Side-chain preferences of a nanobody against the putative isomerase YddE

A tyrosine, the only one at the site, sits in a loop of the putative isomerase YddE from Oxalobacteraceae, offering a binder both an aromatic face and a hydroxyl. The rest of the site is mostly loops, along with helical stretches, one of which carries acidic and aliphatic side chains. The binder is a 123-residue nanobody. All structures and outcomes here come from computational assessment of the interface, and none is measured.

Target sequence: MIVHLLKCFGAEPGGGNAALVVENDGGSEAERQRFARERQVSACVFIDRQADGMVVLDYFYPHTRSPLCLHATLAAAHVLLTPPGAPATLTVTTAMRGQALQLLRSAEGLFISLAPQPAPAVTVEKYVPSELMGQHMQLLSPPVVASVGSPKLLLEVADRTTLRALRPNLELIADWSALHQVSGCYAYCRTGNNTYEGRNFNHLDPAQEDSATGVAAGALAWHLQRSLSLHQGHVTQQPCLIEVQYSRGEIRVGGMVQGST

Starting nanobody: ELQLVESGGGLVQAGGSLTVSCAASGFTFSDYNLGWSRQAPGKERELVAAILTNGRAPYADTVKGRFTISRDNAKNTLYLQMNSLKPEDTAMYYCAAVTDTPFYFDGMLYEYWGQGTQVTVSG

Folding the sequences together gives this model.
């Protein structure tokens, strides 16, 4: 059994979301769940190499198995694609849903290829963003639901100061999200030509705000029909940077992957 | 095998009341967000009530104040009490479940669905 501790999407050395990548464990689902529970790392991904050469990724949070986790997938891409002699591209499948993912290594870094998905049909009344955010909201564009795997209500605010000061009503966001089959809100602002900052709200405990939300960055790039760099995690004090490439209707989400020191 | 089975549908007069229930087998109810959706003929499916693992129970505006969702974890049973029923409440009613994750990162979509129970409101 080989275990790698990696950090993904870090904007600075030593930063990012932590993941454990496990090779050659031979364990059952129950043993893997116990491993994840005992380690208390944000996510674990187990790499299974099938007899036919197919690579399968199996994801575990400390308390539950997951059908997909993008920062853990990026960590797995580092293990699979960066050794000498490794391929530049690899198609893998997920254990729970059999979802095919393309992992990519280029001169620009490691990426995961995602496809856009139909978003739930949701009519967002003009007052809903202010109710969910618990304050008067002056949006720069109409709110929209977009998805590359996890549907997000996208909310464009004026600037970093507004974004970083948001103290949303997390319980109302959870209620609204449950009713509409949406995975919370993603508030964002433009900070440069192709540069954005964002915050993800799909949690009930403020301490559990995500520092880097790859599926939201992908959804935003799909909505905007453009490549972008997305900063996240200022409020969590874990600055992250997500790179999204948009080309010919394809979304690729990538970022830094670093070994733990 | 994980299964959800609805029951308690039927014909009721406008202004009446009805309770539908959903029995679960093959999983522990207390770890799931649960919901009731409905689909009327020619309409899209809509989630009308949910009950979250923390006990919160959001309702769609069309049923708020008339419908009450509840759960009995000891019996693995979900309920929807429907009062002041209107003809527009006529639909196939489905229960649904999804695992609650501690971080809410990916896939907050309901994963398990029942076969439905018909509610018809006359008058």
């Amino acid at each position: 059994m080989i275990v790698h501790l990696l950090k993904c999407f870090g904007a600075e050395p030593g930063g990012g979301n932590a993941a454990l990548v496990v090779e050659n464990d031979g364990g059952s689902e129950a043993e893997r769940q116990r491993f994840a529970r005992e380690r208390q790392v944000s996510a674990c991904v187990f790499i299974d190499r099938q007899a036919d050469g197919m690579v399968v990724l199996d994801y575990f949070y400390p308390h539950t198995r997951s059908p997909l986790c993008l920062h853990a997938t990026l960590a797995a891409a580092h293990v699979l694609l960066t050794p000498p002699g490794a391929p530049a591209t690899l198609t893998v499948t997920t254990a729970m849903r059999g979802q095919a993912l393309q992992l990519l290594r280029s001169a620009e870094g490691l990426f995961i290829s995602l496809a856009p998905q139909p978003a739930p049909a949701v009519t967002v009344e003009k007052y809903v963003p202010s109710e969910l955010m618990g304050q008067h909201m002056q949006l720069l564009s109409p709110p929209v639901v977009a998805s590359v795997g996890s549907p997000k209500l996208l909310l464009e605010v004026a600037d970093r100061t507004t974004l970083r000061a948001l103290r949303p009503n997390l319980e109302l966001i959870a209620d609204w999200s449950a009713l509409h089959q949406v995975s919370g809100c993603y508030a964002y602002c433009r900070t440069g030509n192709n540069t954005y900052e964002g915050r993800n709200f799909n949690h009930l405990d403020p301490a559990q705000e995500d520092s880097a939300t790859g599926v939201a960055a992908g959804a935003l790039a799909w909505h905007l029909q453009r490549s972008l760099s997305l900063h996240q995690g200022h409020v969590t004090q874990q600055p992250c940077l997500i790179e999204v490439q948009y080309s010919r209707g394809e979304i690729r989400v990538g970022g830094m992957v670093q070994g733990s020191t | 095998e994980l299964q959800l089975v609805e029951s308690g549908g039927g014909l009721v007069q406008a202004g009446g009341s009805l309770t539908v229930s959903c029995a679960a087998s093959g999983f522990t109810f207390s770890d799931y967000n649960l919901g009731w959706s409905r689909q009327a003929p020619g309409k899209e499916r809509e989630l009308v009530a949910a009950i979250l693992t923390n006990g919160r129970a959001p309702y769609a505006d069309t049923v708020k104040g008339r419908f009450t969702i509840s759960r009995d974890n000891a019996k693995n049973t979900l309920y929807l009490q429907m009062n002041s029923l209107k003809p527009e409440d006529t639909a196939m009613y489905y229960c649904a479940a999804v695992t609650d994750t501690p971080f809410y990162f990916d896939g907050m979509l309901y994963e398990y669905w029942g076969q439905g129970t018909q509610v018809t409101v006359s008058g």

Numbering is sequential along each chain and follows no antibody scheme. At the start, the nanobody's R56 in CDR2 forms salt bridges with E171 and D175 of a target helix. Its P58 rests on target D175 and L179, and its framework L47 also meets L179. In CDR3, T101 touches target T64, L109 and Y110 lie against target Q181, and E111 pairs with target R97. Each round mutates the incumbent, meaning the best nanobody so far, and is compared with it.

1. Y110E, in CDR3, is predicted to boost binding. The tyrosine lies against target Q181, whereas the glutamate meets target P67 in a shifted pose. Elsewhere, binder N54 gains a contact with target L204, and binder T101 leaves target T64. An acid may suit a region that includes target R65 and R97, though the shift makes it hard to credit any one contact. This variant becomes the incumbent.

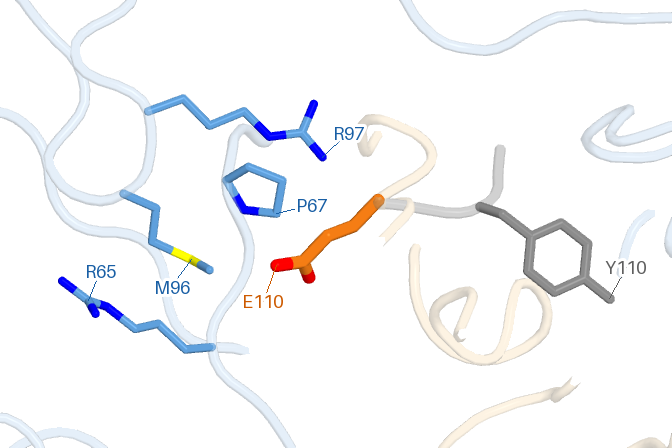
Y110E with the old binder laid onto the new pose, showing the old side chain in gray, the new one in orange, and target R65, P67, M96 and R97 in blue. Only one of the repeated predictions is pictured each time, with dashes for its possible hydrogen bonds; a bond that most other predictions lack is treated as absent in the text.

2. P58K, in CDR2, is predicted to diminish binding sharply. Proline sits against D175 and L179 of the target helix, and with lysine there the nanobody cannot be placed reliably. The acidic D175 might look like a partner for lysine, but binder R56 already engages it. A compact, rigid ring probably fits this spot better than a long, charged chain. P58 stays.

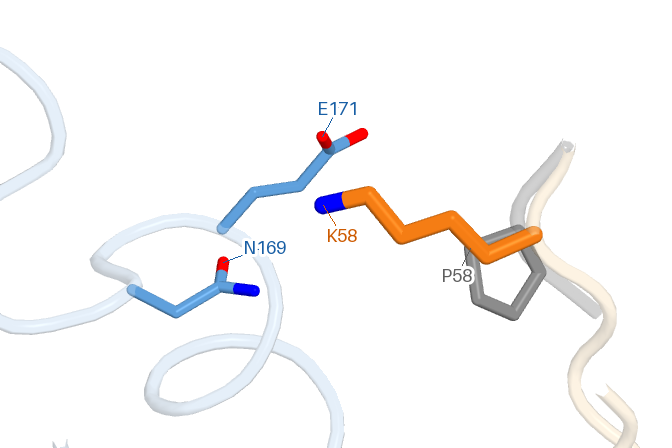
P58K near target N169 and E171, with the old binder superimposed on the new pose.

3. D106G, in CDR3, underperforms badly in silico. In the incumbent, the aspartate touches target L70 and T213, shares a main-chain hydrogen bond with L70, and hydrogen-bonds to the backbone of target H71, G214 and V215. The glycine variant has no dependable pose. Backbone amides are good partners for a carboxylate, so the mutation likely removes an anchor, and it may loosen the loop as well. The incumbent stands.

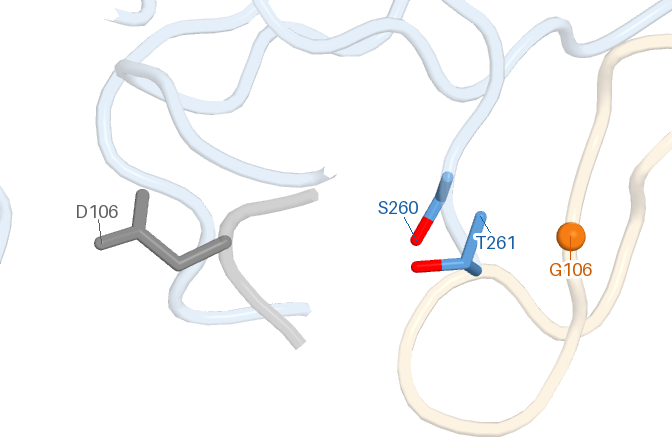
D106G with target S260 and T261, the old binder overlaid on the new pose.

4. L52N+D106I is predicted to be strongly deleterious. L52 in CDR2 normally makes a nonpolar contact with target A174, while binder D106 holds its backbone hydrogen bonds. With both changed, the placement is too uncertain to read new contacts. Isoleucine has no side-chain hydrogen-bonding groups, and asparagine is a polar partner for an alanine, so either could hurt. Neither is kept.

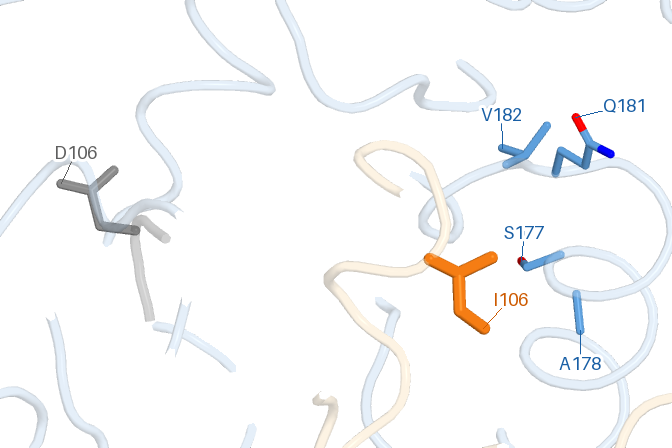
D106I and target S177, A178, Q181 and V182, with the old binder laid onto the new pose.

5. With P102Y+E110F, both in CDR3, predicted binding is greatly diminished. The incumbent's P102 nestles against target N202 and L204, and its E110 against target P67. No trustworthy arrangement emerges for the mutant. It adds bulky rings while giving up a backbone constraint and a charge, and this round cannot separate those effects. The pair is dropped.

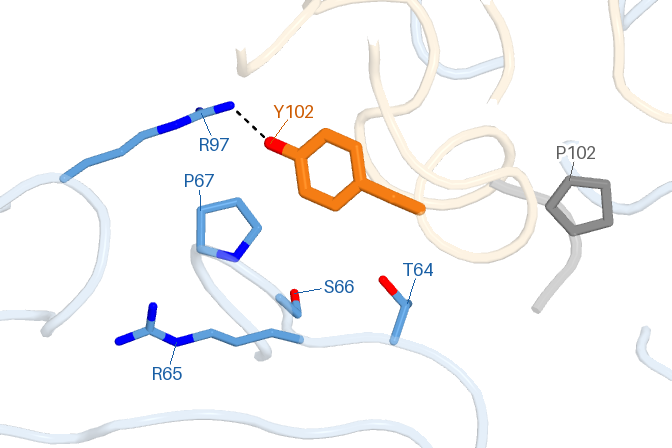
P102Y beside target T64, R65, S66, P67 and R97, with the old binder superimposed on the new pose.

6. L52K+Y104G underperforms the incumbent by a wide margin in silico. Before the change, binder L52 meets target A174, and Y104 in CDR3 lies against Y61, H63 and T64 of the target's tyrosine loop. Afterward the binding mode is unresolved. Losing the ring plausibly costs aromatic packing, but a charge at the nonpolar A174 contact could also be responsible. Both original residues remain.

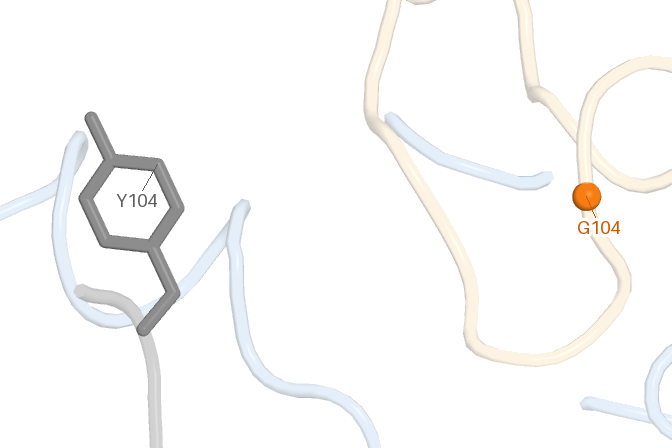
Y104G with the old binder overlaid on the new pose and no target residue near enough to draw.

7. P58L+L109P is predicted to be highly deleterious. Binder L109 in CDR3 touches target P151 and makes a main-chain hydrogen bond with target G149, while binder P58 rests on the helix. The mutant's contacts cannot be assigned with confidence. Proline lacks an amide hydrogen and restricts the backbone, which could upset the pairing with G149. However, round 2 shows that a change at position 58 can be costly alone. The incumbent is unchanged.

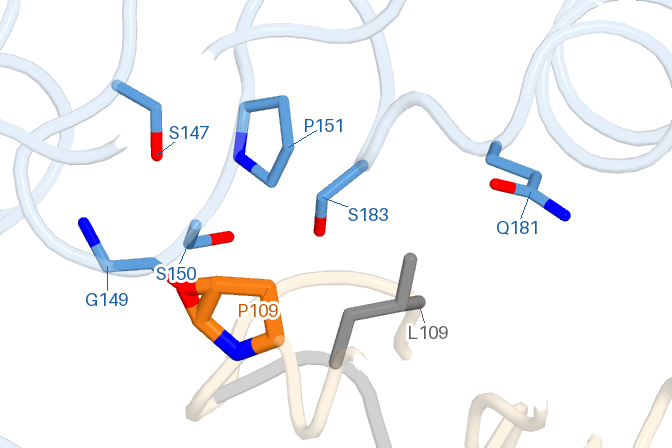
L109P among target S147, G149, S150, P151, Q181 and S183.

8. For P58Y+Y104N, the prediction is much diminished binding. The mutations replace the proline that meets target D175 and L179 and the ring that meets target Y61, H63 and T64, and the resulting pose is unreliable. Asparagine probably cannot cover that loop as tyrosine does. As in round 6, though, Y104 changes alongside another residue, so its share is unknown. Neither mutation carries forward.

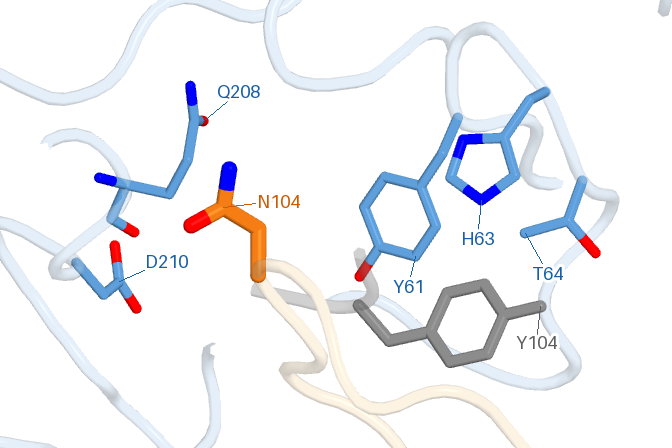
Y104N with target Y61, H63, T64, Q208 and D210.

9. R56S+D106V underperforms severely in silico. Serine cannot reproduce the arginine's salt bridges to target E171 and D175, and valine, though close to aspartate in size, has no carboxylate for the backbone of target H71, G214 and V215. The nanobody finds no convincing position. The result fits a need for aspartate at position 106, but leaves the separate value of R56 open. The variant is set aside.

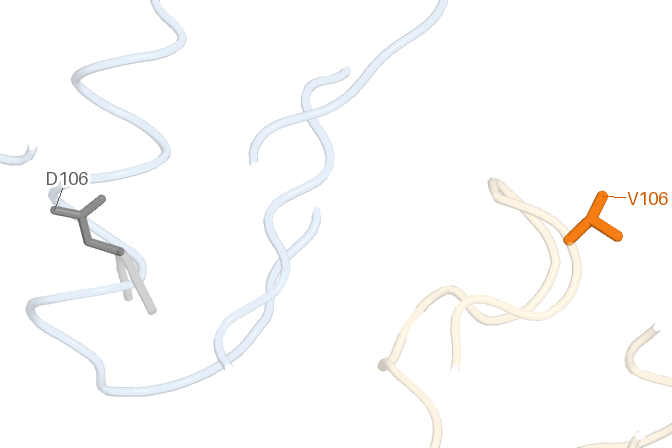
D106V with the old binder laid onto the new pose, where no target residue is within drawing range.

10. E111Y, in CDR3, is predicted to boost binding substantially. In the incumbent, E111 hydrogen-bonds to target Q181 and no longer has its starting salt bridge with target R97. Tyrosine lies against Q181 instead. Other binder residues gain contacts too: T99 with target P67, L109 with target V182, and D100 through a hydrogen bond to target S183. The ring likely gives the glutamine a broader surface and helps seat the whole loop. The new incumbent carries Y110E+E111Y.

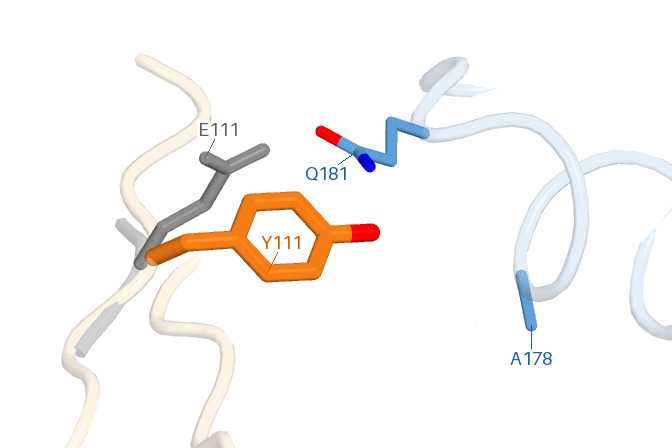
E111Y next to target A178 and Q181.

11. E110G is predicted to be strongly deleterious. In the current incumbent, the glutamate touches target P67 and R97 and forms a salt bridge with R97, whereas glycine keeps no consistent contact. Binder T101 picks up target Y61, and binder P102 loses target L204. Because this is a single mutation, it argues directly for the glutamate, probably through its charge pairing and packing, although glycine's flexibility may add to the cost. E110 is retained.

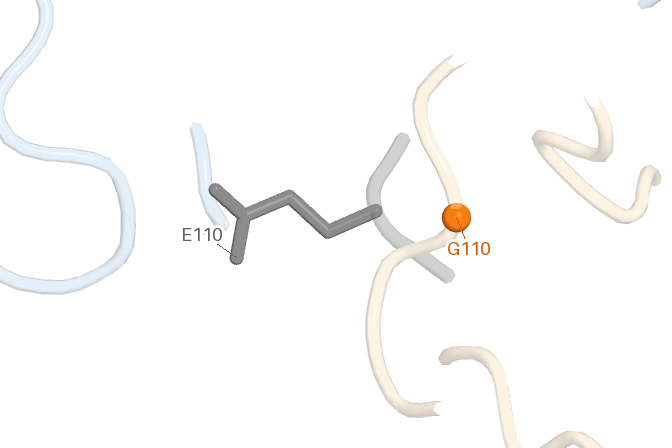
E110G with the old binder superimposed on the new pose and no target residue close enough to show.

12. D100L+L109F, both in CDR3, underperforms heavily in silico. Binder D100 hydrogen-bonds to target S183, and binder L109 fits against target P151 and V182 while its backbone pairs with G149. The double mutant cannot be placed with any certainty. Leucine's side chain cannot keep the bond to S183, and phenylalanine may be too bulky for the space at position 109. Both mutations are discarded.

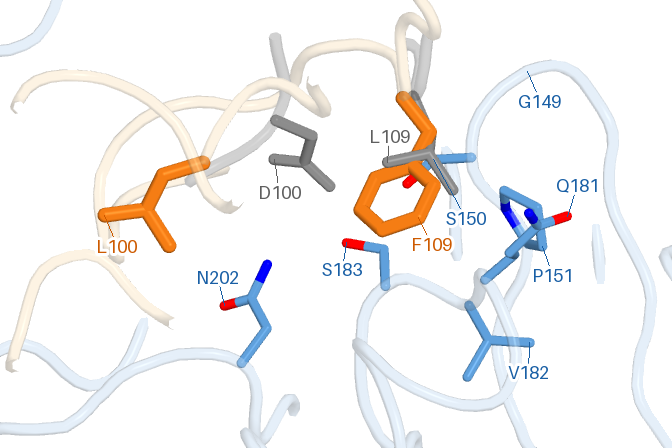
D100L+L109F with target G149, S150, P151, Q181, V182, S183 and N202.

13. D100L+E110L is predicted to diminish binding greatly. The acids that engage target S183 and R97 both become leucines, and no reliable complex results. Hydrophobic bulk seems a poor substitute for these polar interactions. D100L is shared with round 12, which makes it suspect, but it is not isolated in either round. The incumbent holds.

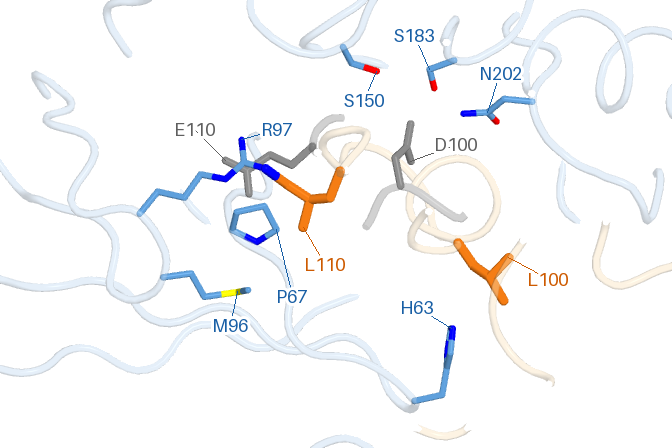
D100L+E110L with target H63, P67, M96, R97, S150, S183 and N202.

14. D31Y+T99N is predicted to be beneficial. In CDR1, the aspartate only grazes target H63, while the tyrosine rests against it. In CDR3, position 99 trades threonine's contact with target P67 for an asparagine hydrogen bond to target T64. Binder P102 loses target L204, a loss that appears tolerable here. A ring against the histidine and an amide beside the threonine are both plausible gains, and neither can take the credit alone. Both are kept.

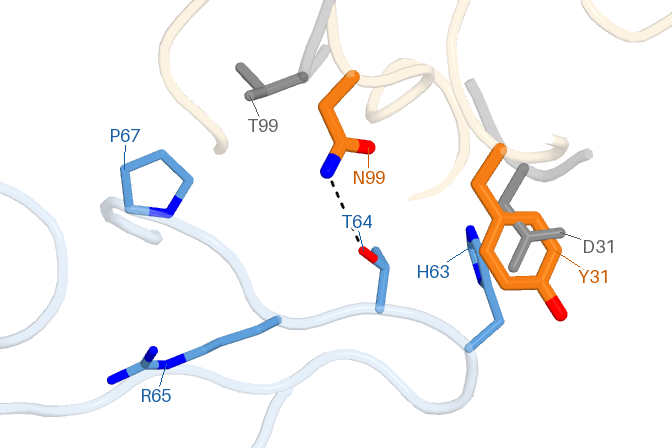
D31Y+T99N with target H63, T64, R65 and P67.

The best design overall is the round 14 variant, D31Y+T99N+Y110E+E111Y, which far outperforms the starting nanobody in silico.

Final nanobody: ELQLVESGGGLVQAGGSLTVSCAASGFTFSYYNLGWSRQAPGKERELVAAILTNGRAPYADTVKGRFTISRDNAKNTLYLQMNSLKPEDTAMYYCAAVNDTPFYFDGMLEYYWGQGTQVTVSG

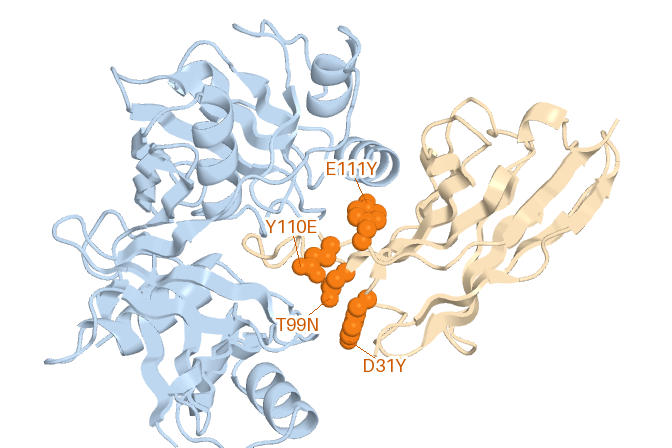
The whole final complex, with the target in pale blue, the binder in pale orange, and the side chains that differ from the start as orange spheres.

Against this target, the predictions favor an interface carried mainly by CDR3. Single mutations give the clearest support for aspartate at 106, which bonds to the backbone of target H71, G214 and V215 despite the like charge of target D210 nearby, for glutamate at 110 opposite target R97, and for tyrosine at 111 against target Q181. They also favor a compact proline at 58, where CDR2 meets target D175 and L179.

Other preferences rest on paired mutations and modelled contacts, so they are less certain. The target loop from Y61 to T64 appears to suit aromatic rings at binder positions 31 and 104 and a hydrogen-bonding amide at 99. The target helix is matched by arginine at 56 for its acids and leucine at 52 for its alanines. Leucine at 109, with its backbone paired to target G149, is worth keeping, as are binder D100 and P102.

The predictions disfavor glycine at 106 or 110 and lysine at 58. Every pair that swaps an acid at 100, 106 or 110 for a hydrophobic residue also fares poorly. In these models, added aromatic surface is favored where it leaves those acidic side chains in place.